# Designing a minibinder against a Desulfuromonas ComEA family protein

The starting design is a 65-residue minibinder that rests its second and third helices against a ComEA family DNA-binding protein from Desulfuromonas.

Target sequence: MFSVYMVSRLVFREENPPAFFVLQDPGAVVGLGDGFPWQGIRQIDDECSPESVILLTFSESGAAAPFYRGGNTPLVSGELLSLTPLNAEKATLSRSWLPASQRIALSIPLHPDRMALVDWTFLPGIGPKLAERIEADRQKNGDFGSLEALQRVTGIGPKRIESWKIFFE

Starting design: QFPKEFKNEKEYDEFLDEAIKYVEKYGSKFPLALKFLKWVKKLFNFLYFIEIVIEILEIVEKAAQ

Structure prediction before any mutation:
């Protein structure tokens, strides 16, 4: 099945920014999605909390930041943030993970418990059936916690784990 | 803008060579992307990854100078 990914929808509002730097640094690299005044990939250099990112991005756009629900647990590189309006002044924050292809491009290590079903197919040797087995295993037996724990899934042995290590934390 | 289709396997193989050189130009800025491209280049079934390779390159291009 051939599928055209619309890569630019969440990643590409960024104009040609020579200063845009994408490495694993003390800050966090996060995606800003629906509900944000600017959408795309953003490196946050200092305080990496949802509150600070919302205040910063709305301030830069000249827009009033909403009051929001969704907590303030520090951000981790590879997170995707979305704001869903409740009304003109309030929003709900949703936190999810950027697609694995985007994390790979941005040099953000993958994690087995931060993978959607389709993300598994980015790894050589994982087709749709194995990807479904991995996800079914996680639903039945809980999070993996580590790359090595994937070996509990039939069809995943030490050689595959070794071949994938460079992409995982 | 990167092509989203290739006429044959050789054209894609040559594209992968150029993509690897392109990402190498940025040194260590995109280490996982570079390693992924090199890994795909070595696979017998490397055509399977066309869509993913294009997505990665578009992101690298936007993130680079």
């Amino acid at each position: 099945m051939f599928s055209v990914y619309m890569v630019s929808r969440l990643v590409f509002r960024e104009e040609n920014p020579p200063a845009f730097f994408v490495l694993q640094d003390p800050g966090a690299v996060v995606g800003l999605g629906d509900g944000f005044p600017w959408q795309g990939i953003r490196q946050i250099d200092d305080e990496c909390s949802p509150e600070s990112v919302i205040l910063l991005t709305f301030s830069e756009s000249g827009a009033a930041a909403p009051f929001y629900r969704g907590g303030n647990t520090p951000l981790v590189s590879g997170e995707l943030l979305s704001l869903t309006p409740l009304n003109a002044e309030k929003a709900t924050l949703s936190r999810s993970w950027l697609p694995a292809s985007q994390r790979i491009a941005l040099s953000i290590p993958l994690h087995p418990d931060r993978m959607a079903l389709v993300d598994w197919t980015f790894l050589p040797g994982i087709g749709p059936k194995l990807a479904e087995r991995i996800e079914a295993d996680r639903q039945k037996n809980g999070d993996f916690g580590s790359l090595e724990a994937l070996q509990r899934v039939t069809g995943i042995g030490p050689k595959r784990i070794e071949s994938w290590k460079i992409f995982f934390e | 803008q990167f092509p989203k289709e290739f006429k044959n396997e050789k054209e894609y193989d040559e594209f992968l060579d150029e993509a690897i050189k392109y990402v190498e130009k940025y040194g260590s800025k995109f280490p996982l992307a570079l390693k992924f491209l090199k890994w795909v280049k070595k696979l017998f079934n490397f055509l399977y990854f066309i869509e993913i390779v294009i997505e990665i390159l578009e992101i690298v291009e936007k993130a680079a100078q």

On binder helix 2, P31, L32, K35, F36 and W39 cover target I104, S107, P124, I166 and F167. On helix 3, F49 and I52 meet target P124 and F122, while E55, I56 and I59 follow the target helix from S101 to L106.

All structures and binding outcomes here are computed predictions, with no affinity measurements behind them. Substitutions are always in the binder, and each design is compared with the baseline, the best design so far.

## K29L, F36W and E58Q

Q: Do K29L, F36W and E58Q strengthen or weaken the complex?

A: Neither, the prediction suggests. Originally, F36 lies against target I104 and F167, loop residue K29 grazes target V22 and S107, and E58 has no lasting contact. The variant cannot be placed reliably, so its contacts offer no explanation.

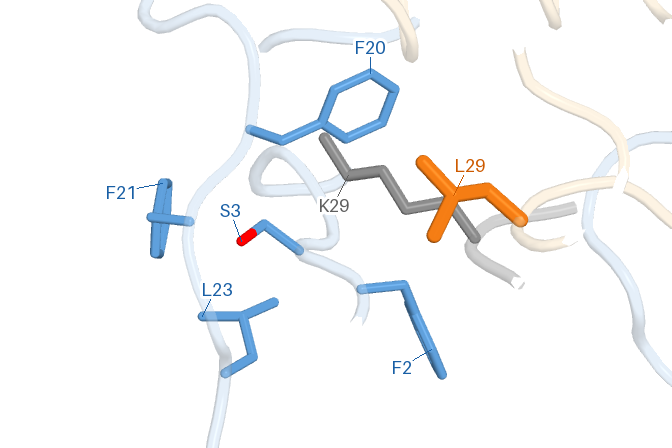
K29L near target F2, S3, F20, F21 and L23, with the old side chain gray, the new one orange and target residues blue. Dashes in these pictures mark polar contacts in a single prediction; the text goes by what most predictions agree on, which may be fewer bonds.

## K4V and I52V

Q: Would the binder bind better or worse after K4V and I52V?

A: Neither, predicted binding is similar. Loop position 4 stays off the target, and the smaller V52 still reaches target F122, although the pose shifts.

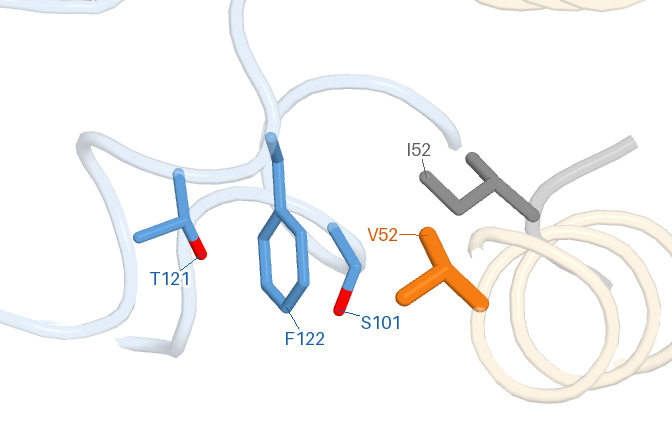
I52V with target S101, T121 and F122.

## F49I

Q: Is F49I tolerated without loss of affinity?

A: No, predicted affinity falls. Binder F49 rests on target P124, and aromatic rings often stack well on proline. A branched isoleucine may fit less well, though the variant's position is too uncertain to tell.

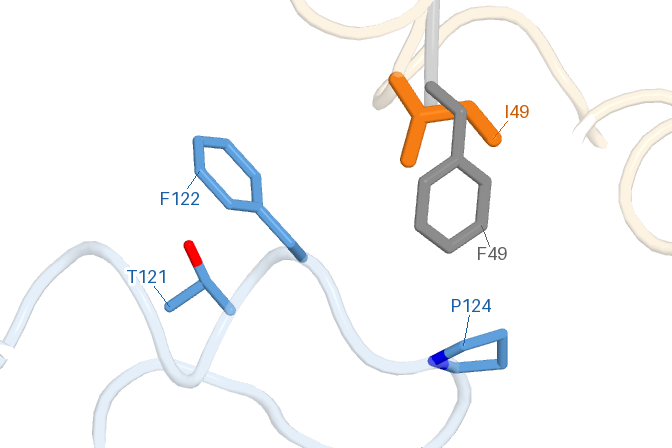
F49I laid onto the earlier design's pose, with target T121, F122 and P124.

## F36Y

Q: Does F36Y weaken binding?

A: No, it greatly strengthens predicted binding. The tyrosine keeps phenylalanine's contacts with target I104 and F167 and adds a hydrogen bond to the backbone of target F122. Its hydroxyl probably anchors a ring that already fits. F36Y joins the baseline.

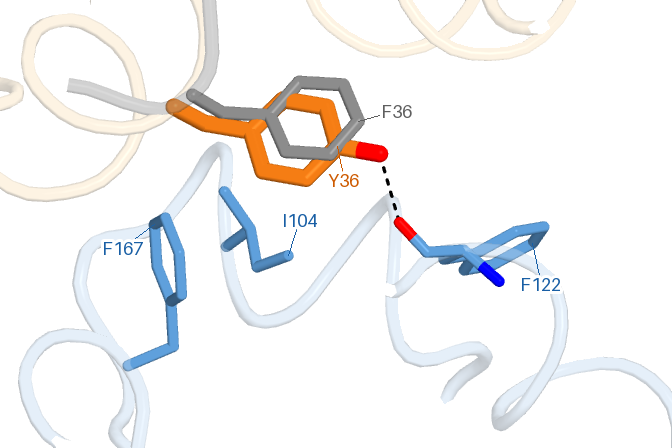
F36Y with target I104, F122 and F167.

## I52P and A63F

Q: Do I52P and A63F leave affinity intact?

A: Predicted affinity actually rises sharply. In the baseline, A63 has no persistent contact, whereas F63 reaches from the end of helix 3 to target I41 and L106. P52 keeps isoleucine's contact with target F122, and binder E51 now joins it.

Covering more hydrophobic surface could explain the gain, as could proline reshaping the helix, but neither substitution is tested alone. Both are carried forward.

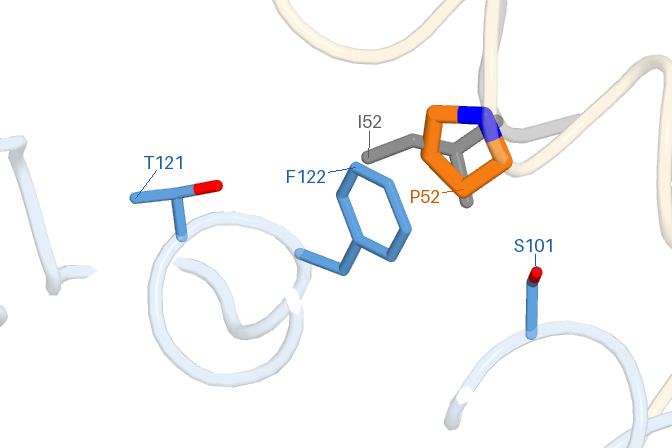
I52P with target S101, T121 and F122.

## L32M and I59T

Q: Is the variant with L32M and I59T a weaker or stronger partner?

A: Apparently neither, as modelled. Like leucine, M32 touches target I104, S107 and F167, but it trades I166 for I108. T59 keeps target A105 and L106 while losing Q102.

Binder A33 and I56 gain contact with target I104, the former through a backbone hydrogen bond, while Y36 and E51 lose packing against target F122. These changes may offset each other, and the baseline stays.

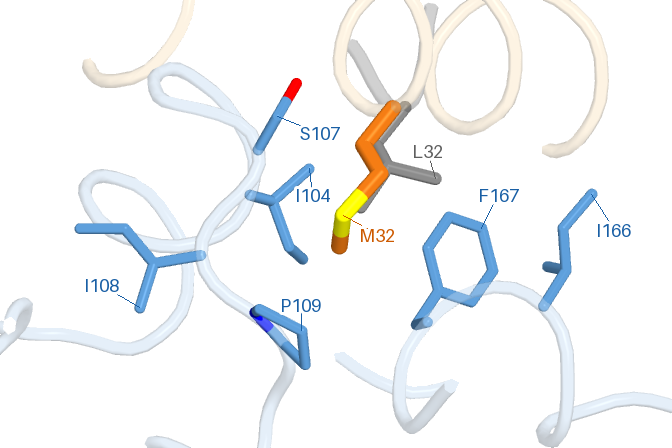
L32M with target I104, S107, I108, P109, I166 and F167.

## L32M

Q: Does L32M alone strengthen or weaken the complex?

A: It is predicted to do neither. The exchange of target I166 for I108 recurs, suggesting that this largely hydrophobic patch accepts either side chain. L32 stays.

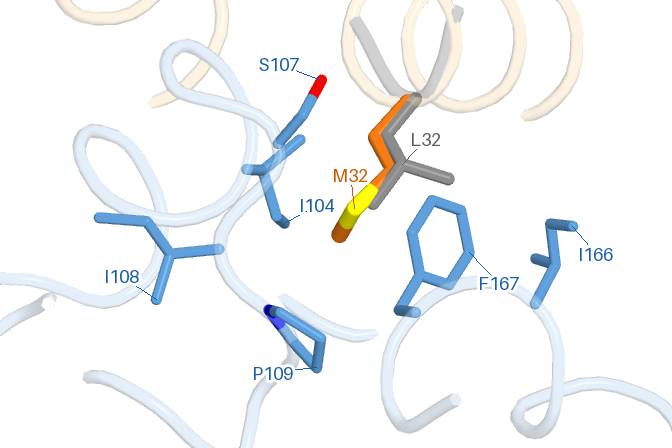
L32M beside target I104, S107, I108, P109, I166 and F167.

## L32M and I56V

Q: Would the binder bind better or worse after L32M and I56V?

A: Worse, by prediction. M32 makes the same exchange as before. V56 still touches target S101 and A105, but binder Y36 loses packing against target F122. Since L32M alone is neutral, I56V is the likely cause, perhaps because valine fills the space beside the target helix less completely.

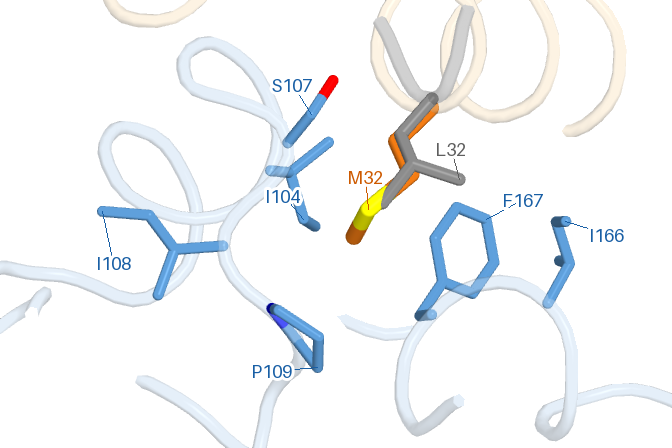
L32M among target I104, S107, I108, P109, I166 and F167.

## K35R, Y48S and I59T

Q: Are K35R, Y48S and I59T tolerated without loss of affinity?

A: Yes, and predicted affinity even improves. K35 touches target I166, while the longer R35 also reaches F167. Position 48 stays off the target. T59 again gives up target Q102, binder I56 gains target I104, and Y36 loses packing against F122.

Arginine's broader contact is a plausible contributor, especially as I59T brings no gain alongside L32M, but the credit cannot be assigned. All three enter the baseline.

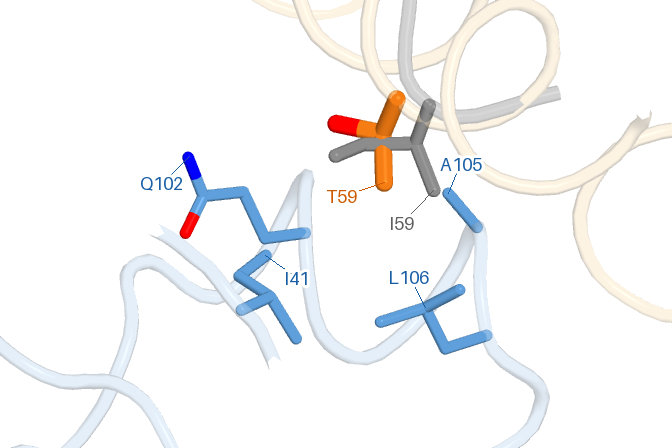
I59T with target I41, Q102, A105 and L106.

## W39F

Q: Does W39F weaken binding?

A: Yes, the predicted loss is large. Binder W39 spans target P124, S163, W164 and F167, whereas phenylalanine reaches only P124 and F167. Binder L32 also loses target I166, and F49 and E51 lose F122. New contacts from binder P31, Y36 and V60 do not compensate. Tryptophan's larger ring system seems necessary to bridge this surface.

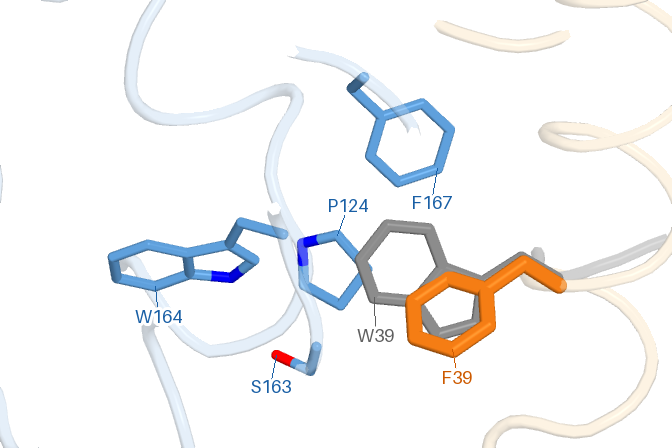
W39F with target P124, S163, W164 and F167.

## E14K and L32M

Q: Do E14K and L32M leave affinity intact?

A: Yes, computed affinity is intact. The charge reversal lies on helix 1 and makes no lasting target contact. M32 again trades target I166 for I108, and binder A33 forms its backbone hydrogen bond with target I104. Neither substitution is kept.

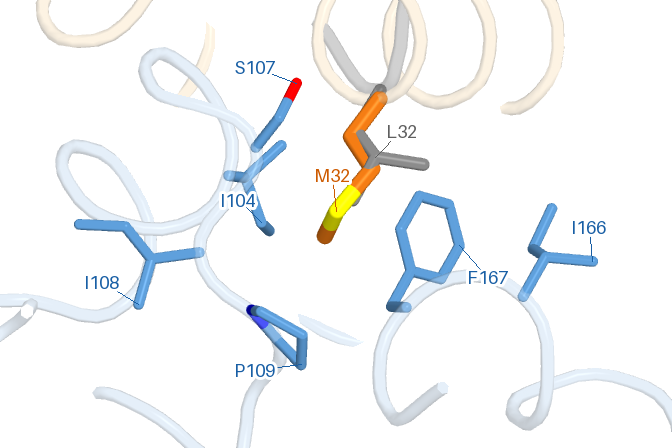
L32M near target I104, S107, I108, P109, I166 and F167.

## L32M on the updated baseline

Q: Is the L32M variant now a weaker or stronger partner?

A: Neither, according to the prediction. Besides the usual exchange and the A33 bond, M32 forms a backbone hydrogen bond with target S107. Extra hydrogen bonds need not bring a net gain, and leucine remains.

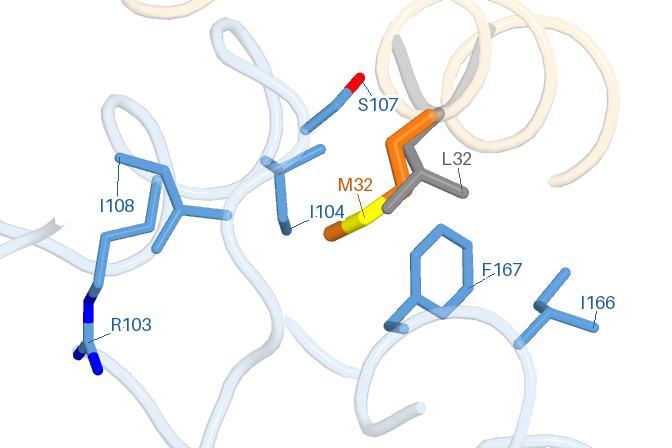
L32M with target R103, I104, S107, I108, I166 and F167.

## F30I

Q: Does F30I strengthen or weaken the complex?

A: It weakens the predicted complex greatly. Binder F30 only brushes target A105 and S107, so direct contacts do not explain the loss, and the variant has no dependable placement. The ring may support the loop leading into helix 2.

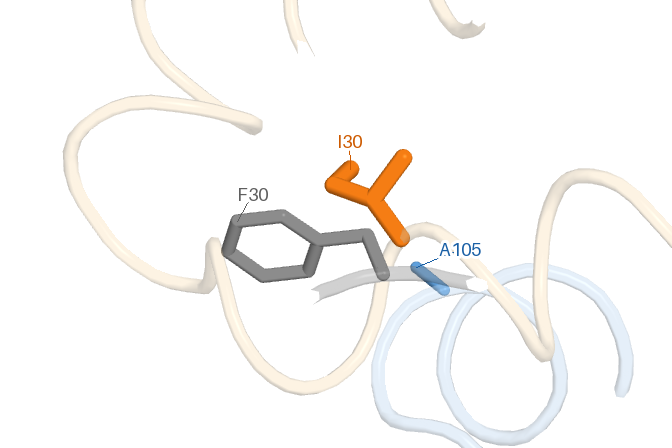
F30I laid onto the earlier design's pose, with target A105.

## F49V

Q: Would the binder bind better or worse after F49V?

A: Much worse, the prediction indicates. In this baseline, F49 covers target F122, L123 and P124, while valine holds none of them. Binder W39 also loses target S163, W164 and F167. Together with F49I, this suggests that smaller branched side chains cannot replace the ring, which may also steady W39.

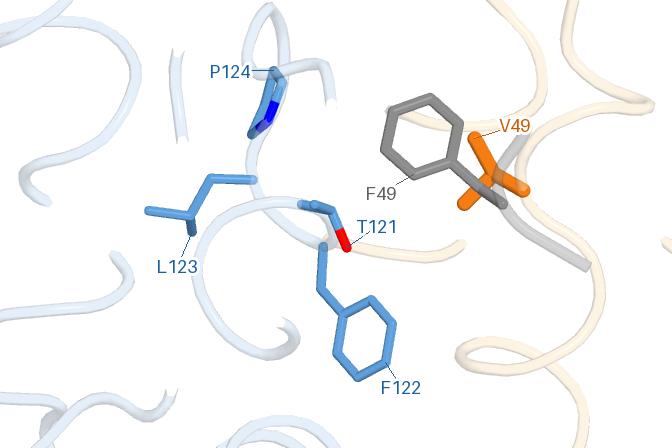
F49V with target T121, F122, L123 and P124.

## L32M and F44S

Q: Are L32M and F44S tolerated without loss of affinity?

A: Yes, with predicted affinity about unchanged. Loop position 44 has no sustained target contact as either residue. M32 makes its familiar exchange, and binder A33 bonds to target I104 and touches A105. The baseline stays.

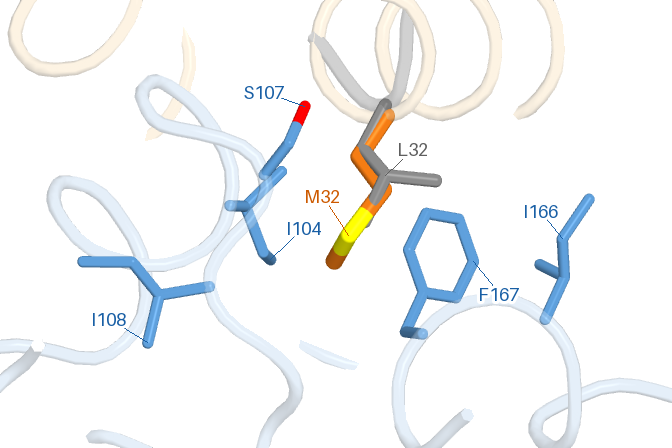
L32M with target I104, S107, I108, I166 and F167.

## L32M, F46D and E55A

Q: Do L32M, F46D and E55A weaken binding?

A: Yes, predicted binding drops steeply. Binder E55 lies against target S101 and Q102 and hydrogen-bonds to Q102, whereas alanine only skims S101 and F122. M32 loses target I166 but bonds to S107. Binder F49 and E51 lose target F122 and T59 loses L106, despite new contacts from A33, Y36 and I56.

L32M is neutral alone, so the lost glutamate bond is a reasonable suspect. However, D46, though off the target like F46, could disturb the binder's fold, and the two effects cannot be separated.

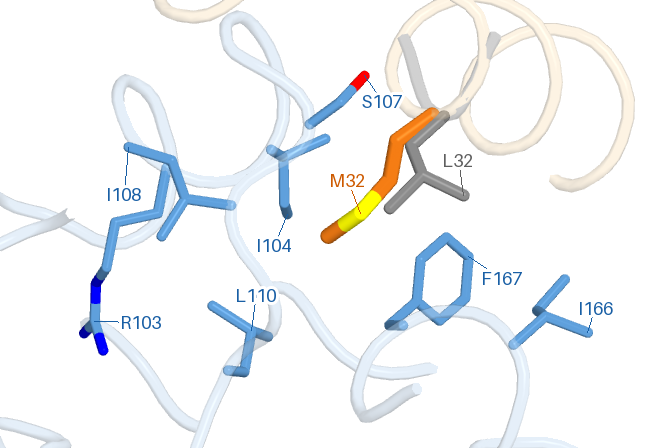
L32M with target R103, I104, S107, I108, L110, I166 and F167.

## The final design

The best design carries K35R, F36Y, Y48S, I52P, I59T and A63F. It is predicted to bind far better than the start, with a confidently modelled interface.

Final design: QFPKEFKNEKEYDEFLDEAIKYVEKYGSKFPLALRYLKWVKKLFNFLSFIEPVIEILETVEKFAQ

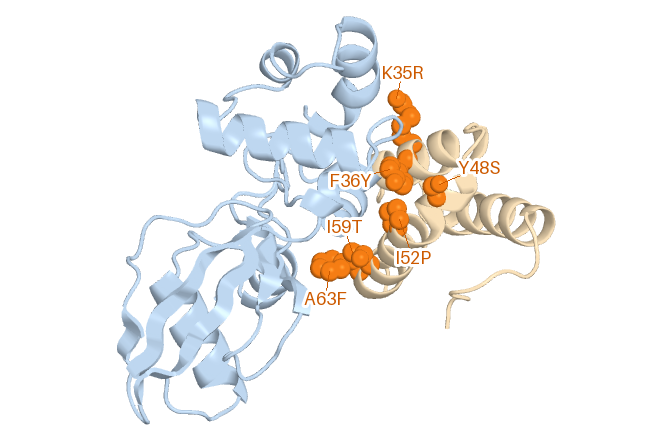
The final complex, with the target pale blue, the binder pale orange and side chains that differ from the start as orange spheres.

## What this target wants

The predictions favor aromatic side chains over the target's hydrophobic surface around I104, F122, P124 and F167. Binder position 36 does best with tyrosine, which also bonds to the target backbone. Position 39 favors tryptophan, reaching target S163 and W164, and position 49 favors phenylalanine against target F122 through P124.

Around that core, position 32 accepts leucine or methionine, and I56 and E55 suit the target helix beginning at S101. R35, P52, T59 and F63 belong to the best interface, though each is supported only in combination.

The predictions argue against shrinking W39, F49 or probably I56, against pairing F46D with E55A, and against swapping F30 for isoleucine, even though that ring hardly meets the target.